Nanobody design review: MsrA

The target was the bacterial peptide methionine sulfoxide reductase MsrA.

Target sequence: MPRLLTLLLCLCPILAMAQQTATATFAGGCFWCMEQPFDQLPGVISTTVGYTGGKTKTPTYKAVSGGKTGHTEAVQIVYDPSKVSYKELLAIYWRNIDPTVSNKQFCDKGSQYRAEIFYHNQQQKQLAQQSKQDIINSKQVPKVVTPITKASKFYPAEDYHQNYYEKNPVRYKLYRKLCGRDKRLDELWD

Starting nanobody, numbered sequentially along the chain: QVQLVESGGGLVQAGGSLRLSCAASGFTFSNVLMWWYRQAPGKEREWVAAIYSGTGSTWYADSVKGRFTISRDNAKNTVYLQMNSLKPEDTAVYYCNVHGYRSPSAGDDYWGQGTQVTVSA

A model of the two together, with the target as the first chain:
């Protein structure tokens, strides 16, 4: 066998190992609330809260809060797929949203506060669709209307919004309690 | 439009007392979380106390617990901060705050212009 062919075989394993991280993007209303369940999860490298799913360029918090940009609040998760799977992220996602409603989540009304799964590839699409069907088949909730959509450009939110649950724990906990998010999640899933 | 107007600040000696007021208008005062924040020169704005207007439930930062009392008068759309046993480290501009929605990430924060509290040694 030529020594050149042996060199080509040695390079193939390096290319197969180049994919060390993956990206997931989820919307479920208040992105401060959506960041917390993922941010310190083993295998998650980073979380970023922001805006996606709309058509306007360079959206700001104020513009998105106005409800006319088409964007929704979302969390983008960079993770190590050898340590946590997309299927595991989906399981966490579903337990943290109300799948029975459109264009709102909990106390937040408007398309900018919708639940949505944004898939980045065909495997994510298939896994998301299967997870939705599994919840439908379980009959644990009366309906599942959460859309599954191809990911588009993600716009990071202002630094003030990143890791808010950690930076402002008392304010975060009080508003989350008054919104009734955890009470509703208990009604749906427990 | 939402307006918050703080008053009652001033110069006081350590160990003294002040009572701050925040007059609110432009929104329904019932069932909202009202806050007092403060900002010392060169420092980030920090929360001090909160009150839920619906039940009157209150929360305090550890640095002021036992010395400060937040209260409200829903008929006057007003929140108060009674500050006792004042220390030089309580010197700051004090701000009243309300959030337009109950959700932490929805809507806008509204702030007053602030009132200066200065505690001399």
């Amino acid at each position: 066998m030529p020594r050149l062919l042996t060199l080509l075989l040695c390079l193939c394993p390096i290319l197969a190992m180049a994919q060390q991280t993956a990206t997931a993007t989820f919307a479920g209303g208040c992105f401060w609330c959506m960041e917390q369940p993922f941010d310190q999860l083993p295998g998650v490298i980073s979380t970023t809260v922001g805006y996606t799913g709309g058509k306007t360029k360079t959206p700001t918090y104020k513009a998105v809060s106005g409800g006319k940009t088409g964007h929704t609040e979302a969390v983008q998760i960079v993770y190590d797929p050898s340590k946590v799977s997309y299927k595991e992220l989906l399981a966490i996602y579903w337990r943290n949203i109300d799948p029975t409603v459109s264009n709102k989540q909990f106390c937040d009304k408007g398309s900018q506060y919708r639940a949505e799964i944004f898939y980045h590839n065909q495997q994510q699409k298939q896994l998301a669709q299967q997870s939705k069907q599994d919840i439908i088949n379980s009959k644990q909730v009366p309906k599942v209307v959460t859309p599954i959509t191809k990911a588009s450009k993600f716009y990071p939110a202002e630094d003030y919004h990143q890791n808010y649950y950690e930076k402002n724990p008392v304010r975060y906990k009080l508003y989350r309690k008054l919104c009734g998010r955890d009470k509703r999640l208990d009604e749906l899933w427990d | 439009q939402v307006q918050l107007v703080e008053s009652g600040g001033g110069l006081v000696q350590a160990g003294g007392s002040l009572r701050l007021s925040c007059a609110a208008s432009g929104f329904t005062f019932s069932n909202v979380l009202m806050w007092w924040y403060r900002q010392a020169p060169g420092k980030e704005r920090e929360w001090v106390a909160a009150i839920y207007s619906g039940t009157g439930s209150t929360w305090y930062a550890d640095s002021v617990k036992g010395r400060f009392t937040i209260s409200r008068d829903n008929a006057k759309n007003t929140v108060y901060l009674q500050m006792n046993s004042l220390k030089p480290e309580d010197t700051a501009v004090y701000y009243c705050n309300v959030h337009g929605y109950r959700s932490p990430s929805a809507g806008d924060d509204y702030w007053g212009q602030g009132t200066q509290v200065t505690v001399s040694a």

All structures and binding effects described here were predicted by computation, and none was measured in a laboratory.

Trial 1. The starting nanobody, the first working design, received p.Ala50Ile/p.Pro104Tyr/p.Ala106Arg. In CDR2, Ala50 grazed target Leu174. In CDR3, Pro104 rested against target Cys30, Trp32 and Tyr175, while Ala106 met Tyr113 and made a backbone hydrogen bond to Tyr61. The combination was predicted to impair binding and was dropped. It could not be placed reliably on the target, perhaps because three larger side chains crowded the interface.

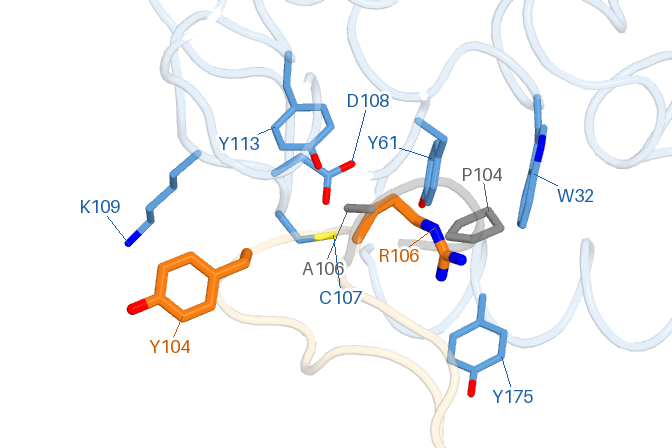
Replacements p.Pro104Tyr/p.Ala106Arg overlaid on the earlier pose near target Trp32, Tyr61 and Tyr113, with old side chains gray, new ones orange and target residues blue. Dashes in these pictures mark polar contacts in a single prediction; the discussion ignores those that don't recur across predictions.

Trial 2. The replacements p.Ser103Tyr/p.Ser105Gly/p.Asp108Tyr all fell in CDR3. Ser103 hydrogen-bonded to target Asp108, and the binder's own Asp108 brushed target Lys62. Ser105 contacted target Cys30, Phe31 and Trp32 and hydrogen-bonded to Glu73 and, through backbone, Tyr61. This variant was expected to be a weaker binder and was discarded. Its pose was uncertain, though losing the serines' hydrogen bonds may have contributed.

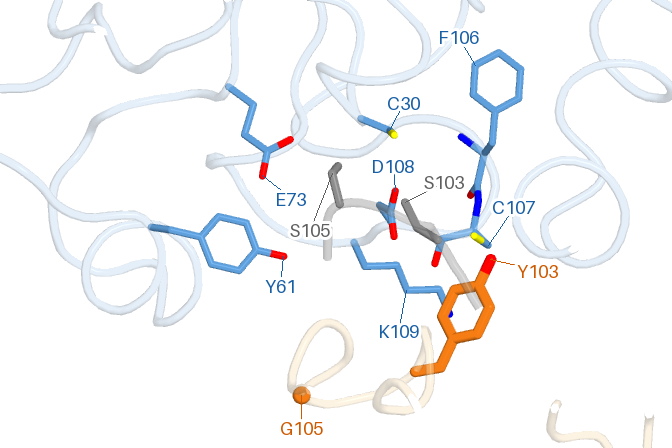
Overlay of p.Ser103Tyr/p.Ser105Gly on the earlier pose, beside target Tyr61, Glu73 and Asp108.

Trial 3. With p.Tyr52Phe/p.Ser103Lys/p.Asp108Glu, CDR2 Tyr52, which lay against target Leu178, lost its hydroxyl. Ser103, the partner of target Asp108, and binder Asp108, near target Lys62, both grew longer. The set was predicted to be deleterious and was not kept. Lysine and glutamate might have paired with those opposite charges, but no dependable binding mode emerged.

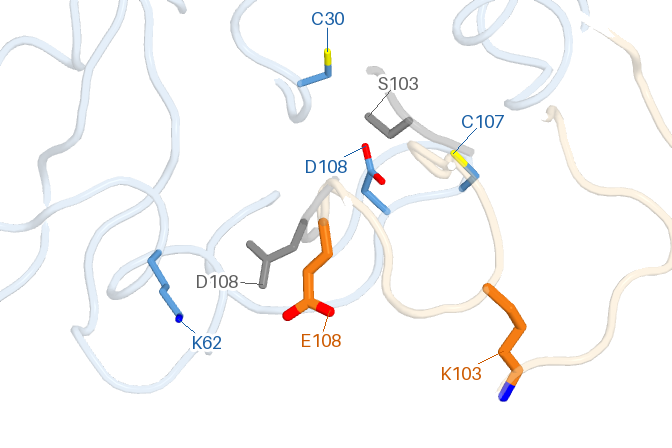
Target Lys62 and Asp108 with p.Ser103Lys/p.Asp108Glu superimposed on the earlier pose.

Trial 4. Next came p.Tyr101Phe/p.Arg102Ser/p.Pro104Arg in CDR3. Tyr101 lightly touched target Tyr175, Arg102 leaned on Leu178, and Pro104 sat against Cys30, Trp32 and Tyr175. Binding was predicted to be impaired, so the working design stood. The complex was poorly defined; a flexible, charged arginine may have been a poor substitute for proline among largely nonpolar neighbors.

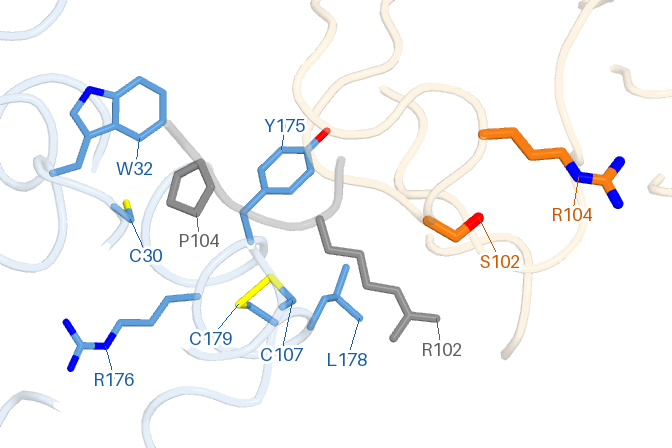
Replacements p.Arg102Ser/p.Pro104Arg laid onto the earlier pose, near target Trp32, Tyr175 and Leu178.

Trial 5. Two acids were introduced by p.Tyr52Asp/p.Ser105Asp, replacing the ring on target Leu178 and the serine bonded to target Tyr61 and Glu73. The pair was predicted to impair binding and was set aside. No trustworthy pose resulted, but both sites looked unsuited to aspartate: one faced a leucine, the other a like charge.

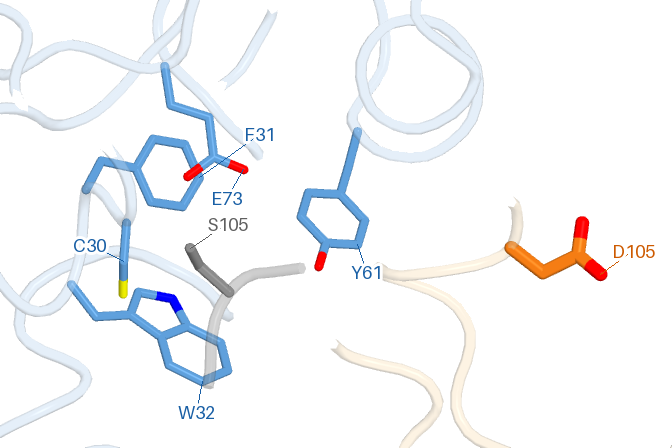
Overlay of p.Ser105Asp on the earlier pose, among target Phe31, Trp32, Tyr61 and Glu73.

Trial 6. The pair p.Tyr101His/p.Asp108Ile altered two CDR3 residues with marginal contacts, Tyr101 to target Tyr175 and Asp108 to target Lys62. The variant was expected to be a much stronger binder and became the working design. His101 only skimmed target Cys107 and Tyr175, Ile108 had no persistent partner, and binder Pro104 gained a contact with target Arg176. These small differences did not explain so large a gain, although an altered loop conformation was possible.

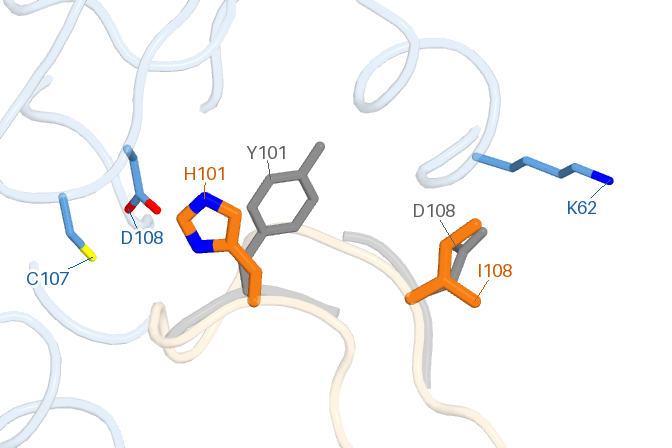
Replacements p.Tyr101His/p.Asp108Ile with target Lys62, Cys107 and Asp108.

Trial 7. Three side chains were trimmed by p.Leu33Ser/p.Pro104Gly/p.Ser105Gly. CDR1 Leu33 lay on target Leu174, Tyr175 and Leu178, while Pro104 and Ser105 both met target Cys30 and Trp32, the serine also bonding to Tyr61 and Glu73. This was predicted to be strongly deleterious and was rejected. The nanobody had no settled position, plausibly because nonpolar packing was removed and adjacent glycines loosened CDR3.

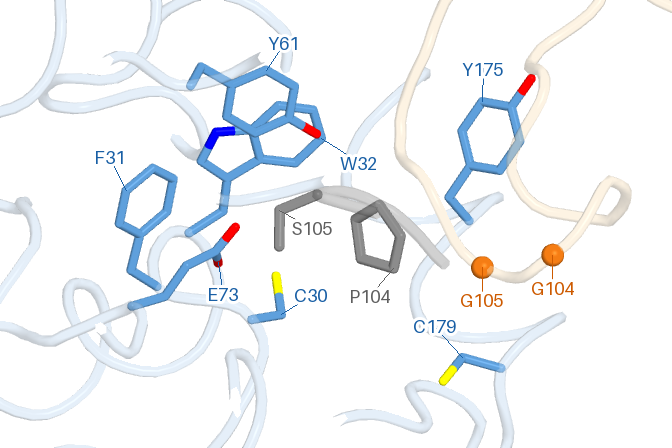
Target Cys30, Trp32 and Glu73 with p.Pro104Gly/p.Ser105Gly laid onto the earlier pose.

Trial 8. In p.Ser53Thr/p.His101Tyr/p.Ile108Asp, the original residues at 101 and 108 returned alongside a CDR2 replacement. Neither Ser53 nor Ile108 had a lasting target contact, and His101 grazed target Cys107 and Tyr175. A much weaker binder was expected, and the working design was retained. The pose was unreliable, but the result agreed with trial 6, with Thr53 an added unknown.

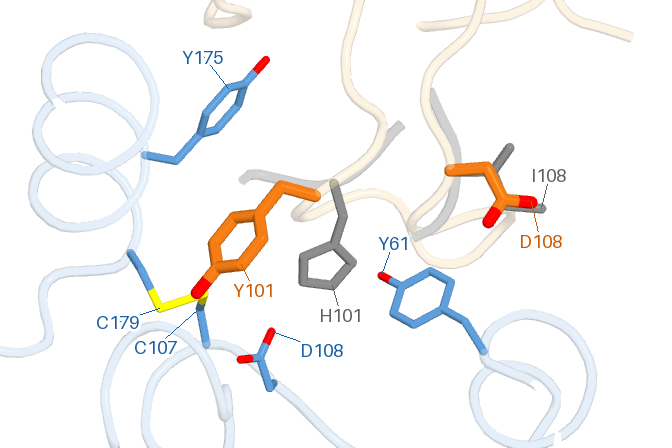
Overlay of p.His101Tyr/p.Ile108Asp on the earlier pose, near target Tyr61, Cys107 and Tyr175.

Trial 9. CDR3 received p.His99Gly/p.Arg102Ser/p.Ala106Pro. His99 rested on target Tyr175 and Ala106 on Tyr113, while Arg102 now only brushed Cys107, Tyr175, Leu178 and Cys179. The replacements were predicted to impair binding severely and were dropped. With no well-defined complex, lost packing around target Tyr175 was only a tentative explanation.

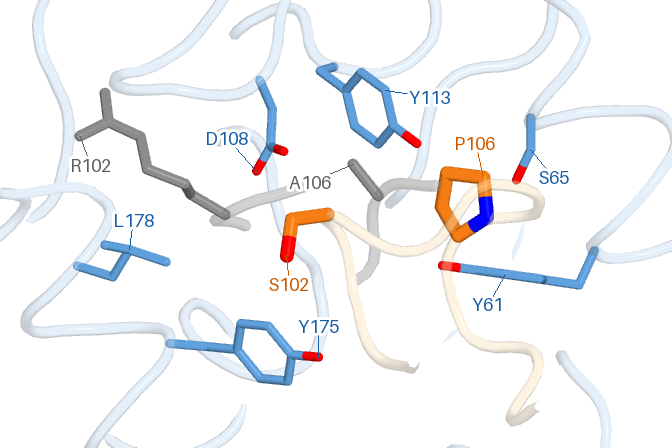
Replacements p.Arg102Ser/p.Ala106Pro with target Tyr61, Tyr113, Tyr175 and Leu178.

Trial 10. The set p.Ser53Thr/p.His101Tyr/p.Arg102Phe changed Ser53, which had no regular partner, and His101 and Arg102, both loosely touching target Cys107 and Tyr175, the arginine also Leu178 and Cys179. It was predicted to be highly deleterious and was not adopted. The pose shifted and Phe102 settled on target Leu178 and Cys179, while Thr53 and Tyr101 added nothing. These contacts did not account for the loss, but new hydrophobic packing was evidently no guarantee of improvement.

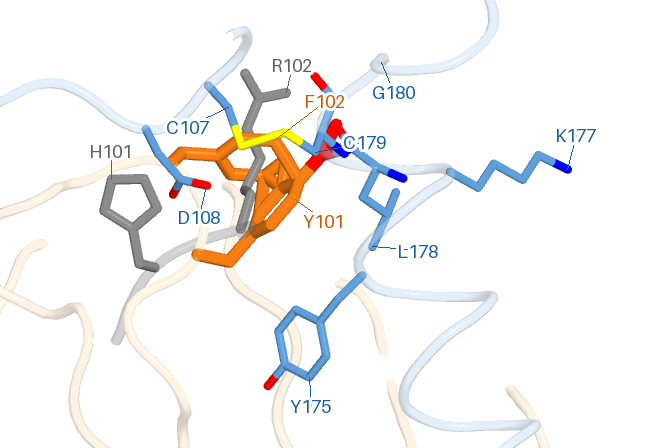
Replacements p.His101Tyr/p.Arg102Phe beside target Cys107, Tyr175, Leu178 and Cys179.

Trial 11. The replacements p.Tyr52Lys/p.Arg102His/p.Pro104Leu affected Tyr52 on target Leu178, the loosely engaged Arg102 nearby, and Pro104 against target Cys30, Trp32, Tyr175 and Arg176. The variant was expected to be a far weaker binder and was discarded. Its placement was doubtful. Like the earlier trials that removed Tyr52 or Pro104, it suggested that these rings mattered, without isolating either.

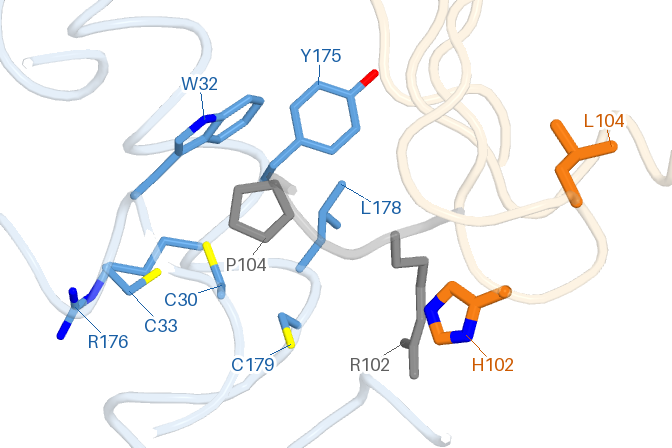
Overlay of p.Arg102His/p.Pro104Leu on the earlier pose, near target Trp32, Tyr175 and Leu178.

Trial 12. Longer side chains came with p.Ser57Glu/p.His99Met/p.His101Arg. CDR2 Ser57 had no stable target contact, His99 lay on target Tyr175, and His101 skimmed Cys107 and Tyr175. The set was predicted to improve binding and became the working design. In a shifted pose, Glu57 formed a salt bridge with target Lys177, and Met99 packed against target Trp32, Arg171 and Tyr175. Arg101 ran along target Cys30, Trp32, Tyr61 and Tyr175 and paired with Glu73. Binder Ile108 gained target Tyr61, whereas binder Leu33 and Trp35 lost their contacts with Tyr175, including the tryptophan's hydrogen bond. Two new charge pairs and broader packing probably outweighed those losses, though no replacement could be credited alone.

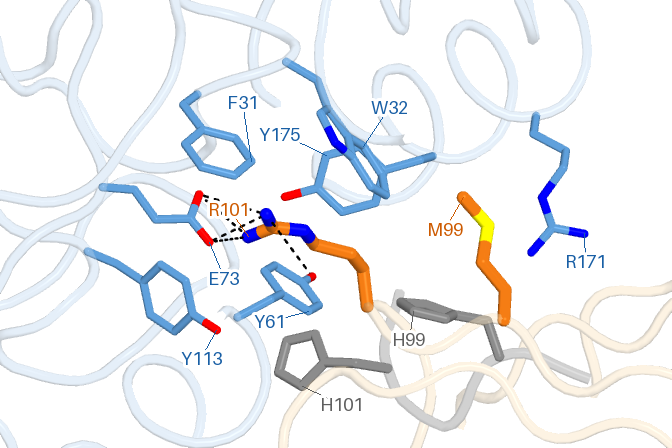
Replacements p.His99Met/p.His101Arg among target Trp32, Tyr61, Glu73, Arg171 and Tyr175.

Trial 13. Both residues changed by p.Leu33Arg/p.Arg102Phe lay against target Leu178, one from CDR1 and one from CDR3. A large impairment of binding was predicted, and the pair was dropped. No credible pose was obtained. Arg33 would have brought charge to a hydrophobic patch close to target Lys177, although the bulky Phe102 could also have been responsible.

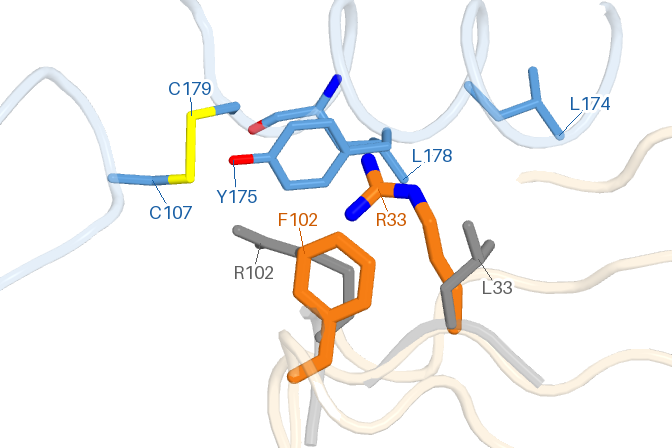
Target Leu174, Tyr175 and Leu178 with p.Leu33Arg/p.Arg102Phe superimposed on the earlier pose.

Trial 14. Two glutamines entered CDR3 through p.Asn97Gln/p.Arg102Gln. Asn97 hydrogen-bonded to target Arg171, and Arg102 leaned on Leu178. This was predicted to be deleterious and was not carried forward. Gln97 kept the hydrogen bond, but Gln102 left target Leu178 and only grazed Cys107, Asp108 and Tyr175, making lost packing the likelier cause.

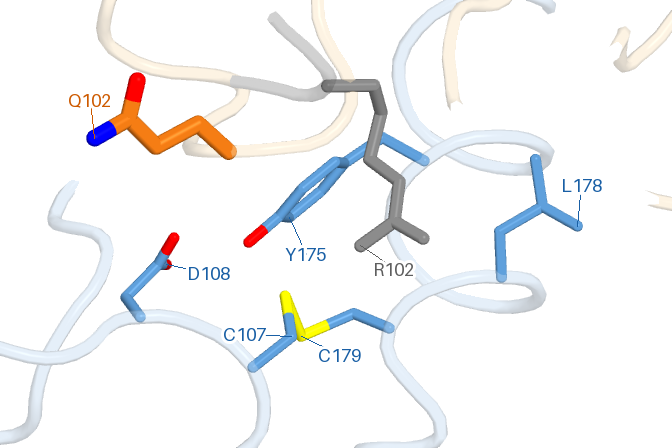
Replacement p.Arg102Gln with target Cys107, Asp108, Tyr175 and Leu178.

Trial 15. The set p.Asn97Gly/p.Arg102Ala/p.Asp109Glu changed Arg102 on target Leu178 and two partners of target Arg171: the hydrogen-bonding Asn97 and the salt-bridging Asp109. The result was expected to be a much weaker binder, leaving the working design unchanged. The binding mode was unresolved. Glycine and alanine removed contacting side chains, and the longer acid may have disturbed the salt bridge.

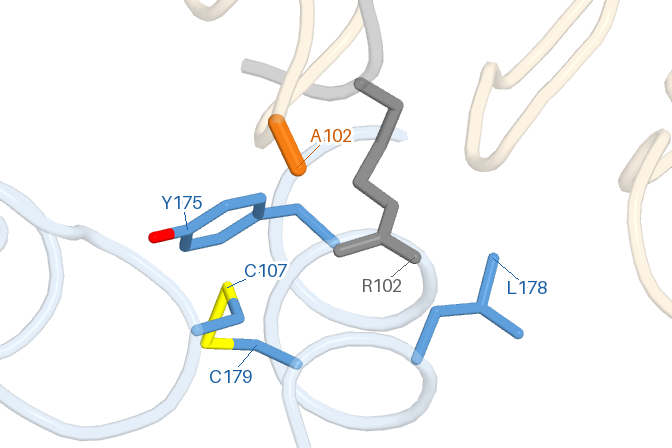
Overlay of p.Arg102Ala on the earlier pose, beside target Tyr175, Leu178 and Cys179.

Trial 16. In p.Asn97Glu/p.Arg102Leu/p.Ala106Pro, the outgoing residues were Asn97, bonded to target Arg171, Arg102, on Leu178, and Ala106, which now made a backbone hydrogen bond to target Ser65. The combination was predicted to be beneficial and became the working design. Glu97 formed a salt bridge with target Arg171, Leu102 nestled against Tyr175, Leu178 and Cys179, and Pro106 had no steady contact. The added charge pair and a compact hydrophobic side chain probably explained the gain. Pro106 had also appeared in trial 9, so its own effect remained unclear.

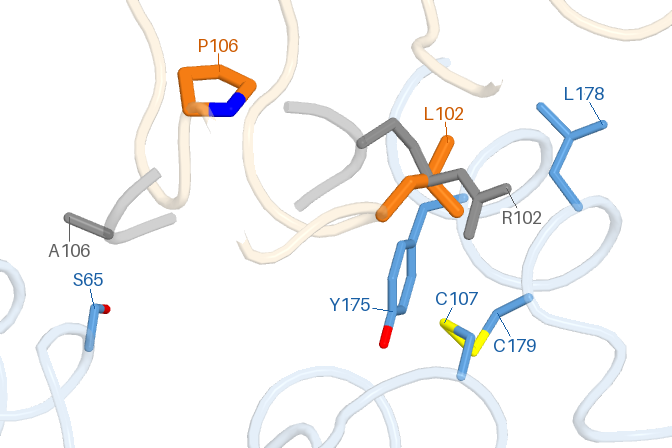
Replacements p.Arg102Leu/p.Ala106Pro with target Ser65, Tyr175, Leu178 and Cys179.

Trial 17. CDR1 and CDR2 received p.Leu33Phe/p.Ala50Gly/p.Glu57Asn. Leu33 lay on target Leu174 and Leu178, Ala50 brushed Leu174, and Glu57 paired with Lys177. The replacements were predicted to impair binding greatly and were rejected. The pose was uncertain, but asparagine could not preserve the salt bridge, and phenylalanine may have fitted poorly against the two leucines.

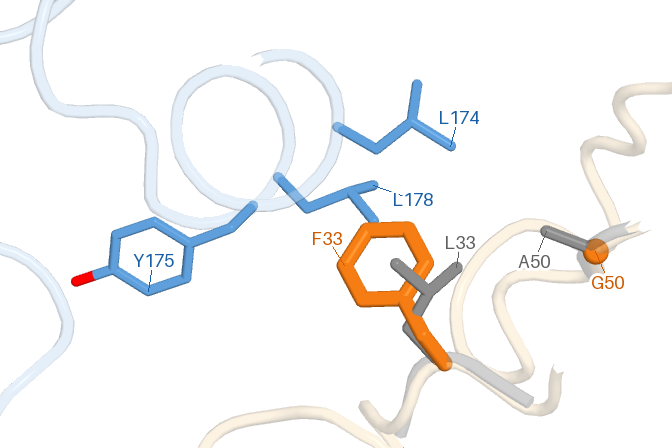
Replacements p.Leu33Phe/p.Ala50Gly laid onto the earlier pose, near target Leu174, Tyr175 and Leu178.

The best design was that of trial 16, carrying p.Ser57Glu/p.Asn97Glu/p.His99Met/p.Tyr101Arg/p.Arg102Leu/p.Ala106Pro/p.Asp108Ile. It was expected to be a much stronger binder than the starting nanobody, and its interface was modelled with confidence.

Final sequence: QVQLVESGGGLVQAGGSLRLSCAASGFTFSNVLMWWYRQAPGKEREWVAAIYSGTGETWYADSVKGRFTISRDNAKNTVYLQMNSLKPEDTAVYYCEVMGRLSPSPGIDYWGQGTQVTVSA

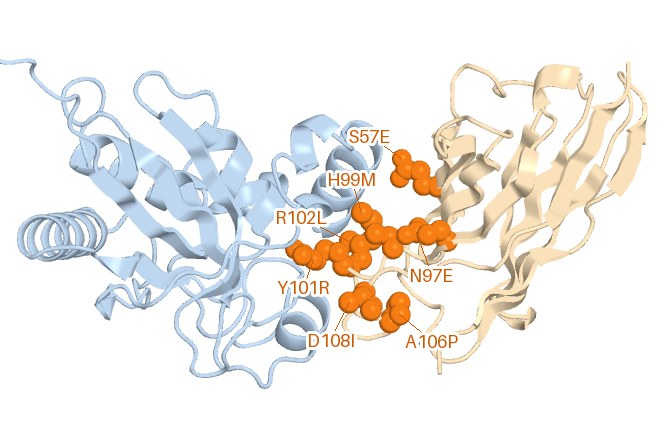
The whole final complex, with the target pale blue, the binder pale orange and side chains that differ from the start as orange spheres.

The predictions favored hydrophobic cover for the target's helical stretch from Val170 to Cys179. Binder Trp35 and Trp47 met Val170, while Leu33, Trp35, Tyr52 and Trp59 covered Leu174 and Leu178 between them. Met99 and Leu102 supplied flexible or compact nonpolar packing on target Tyr175. Around this patch, the predictions favored complementary charges: binder Glu97 and Asp109 for target Arg171, supported by a hydrogen bond from framework Tyr37, and binder Glu57 for target Lys177. A long, basic side chain suited binder position 101, where arginine passed target Trp32 and Tyr61 to reach Glu73, with binder Ile108 resting on Tyr61 and Lys62.

The predictions argued against replacing binder Leu33 or Tyr52, putting glycine into CDR3, or using small, polar or aromatic residues at 102. Variants that changed binder Pro104 or Ser105 also fared poorly, though only in the earlier pose, and neither residue was among the final contacts. Because every trial combined replacements, these preferences applied more firmly to the combinations than to any single residue.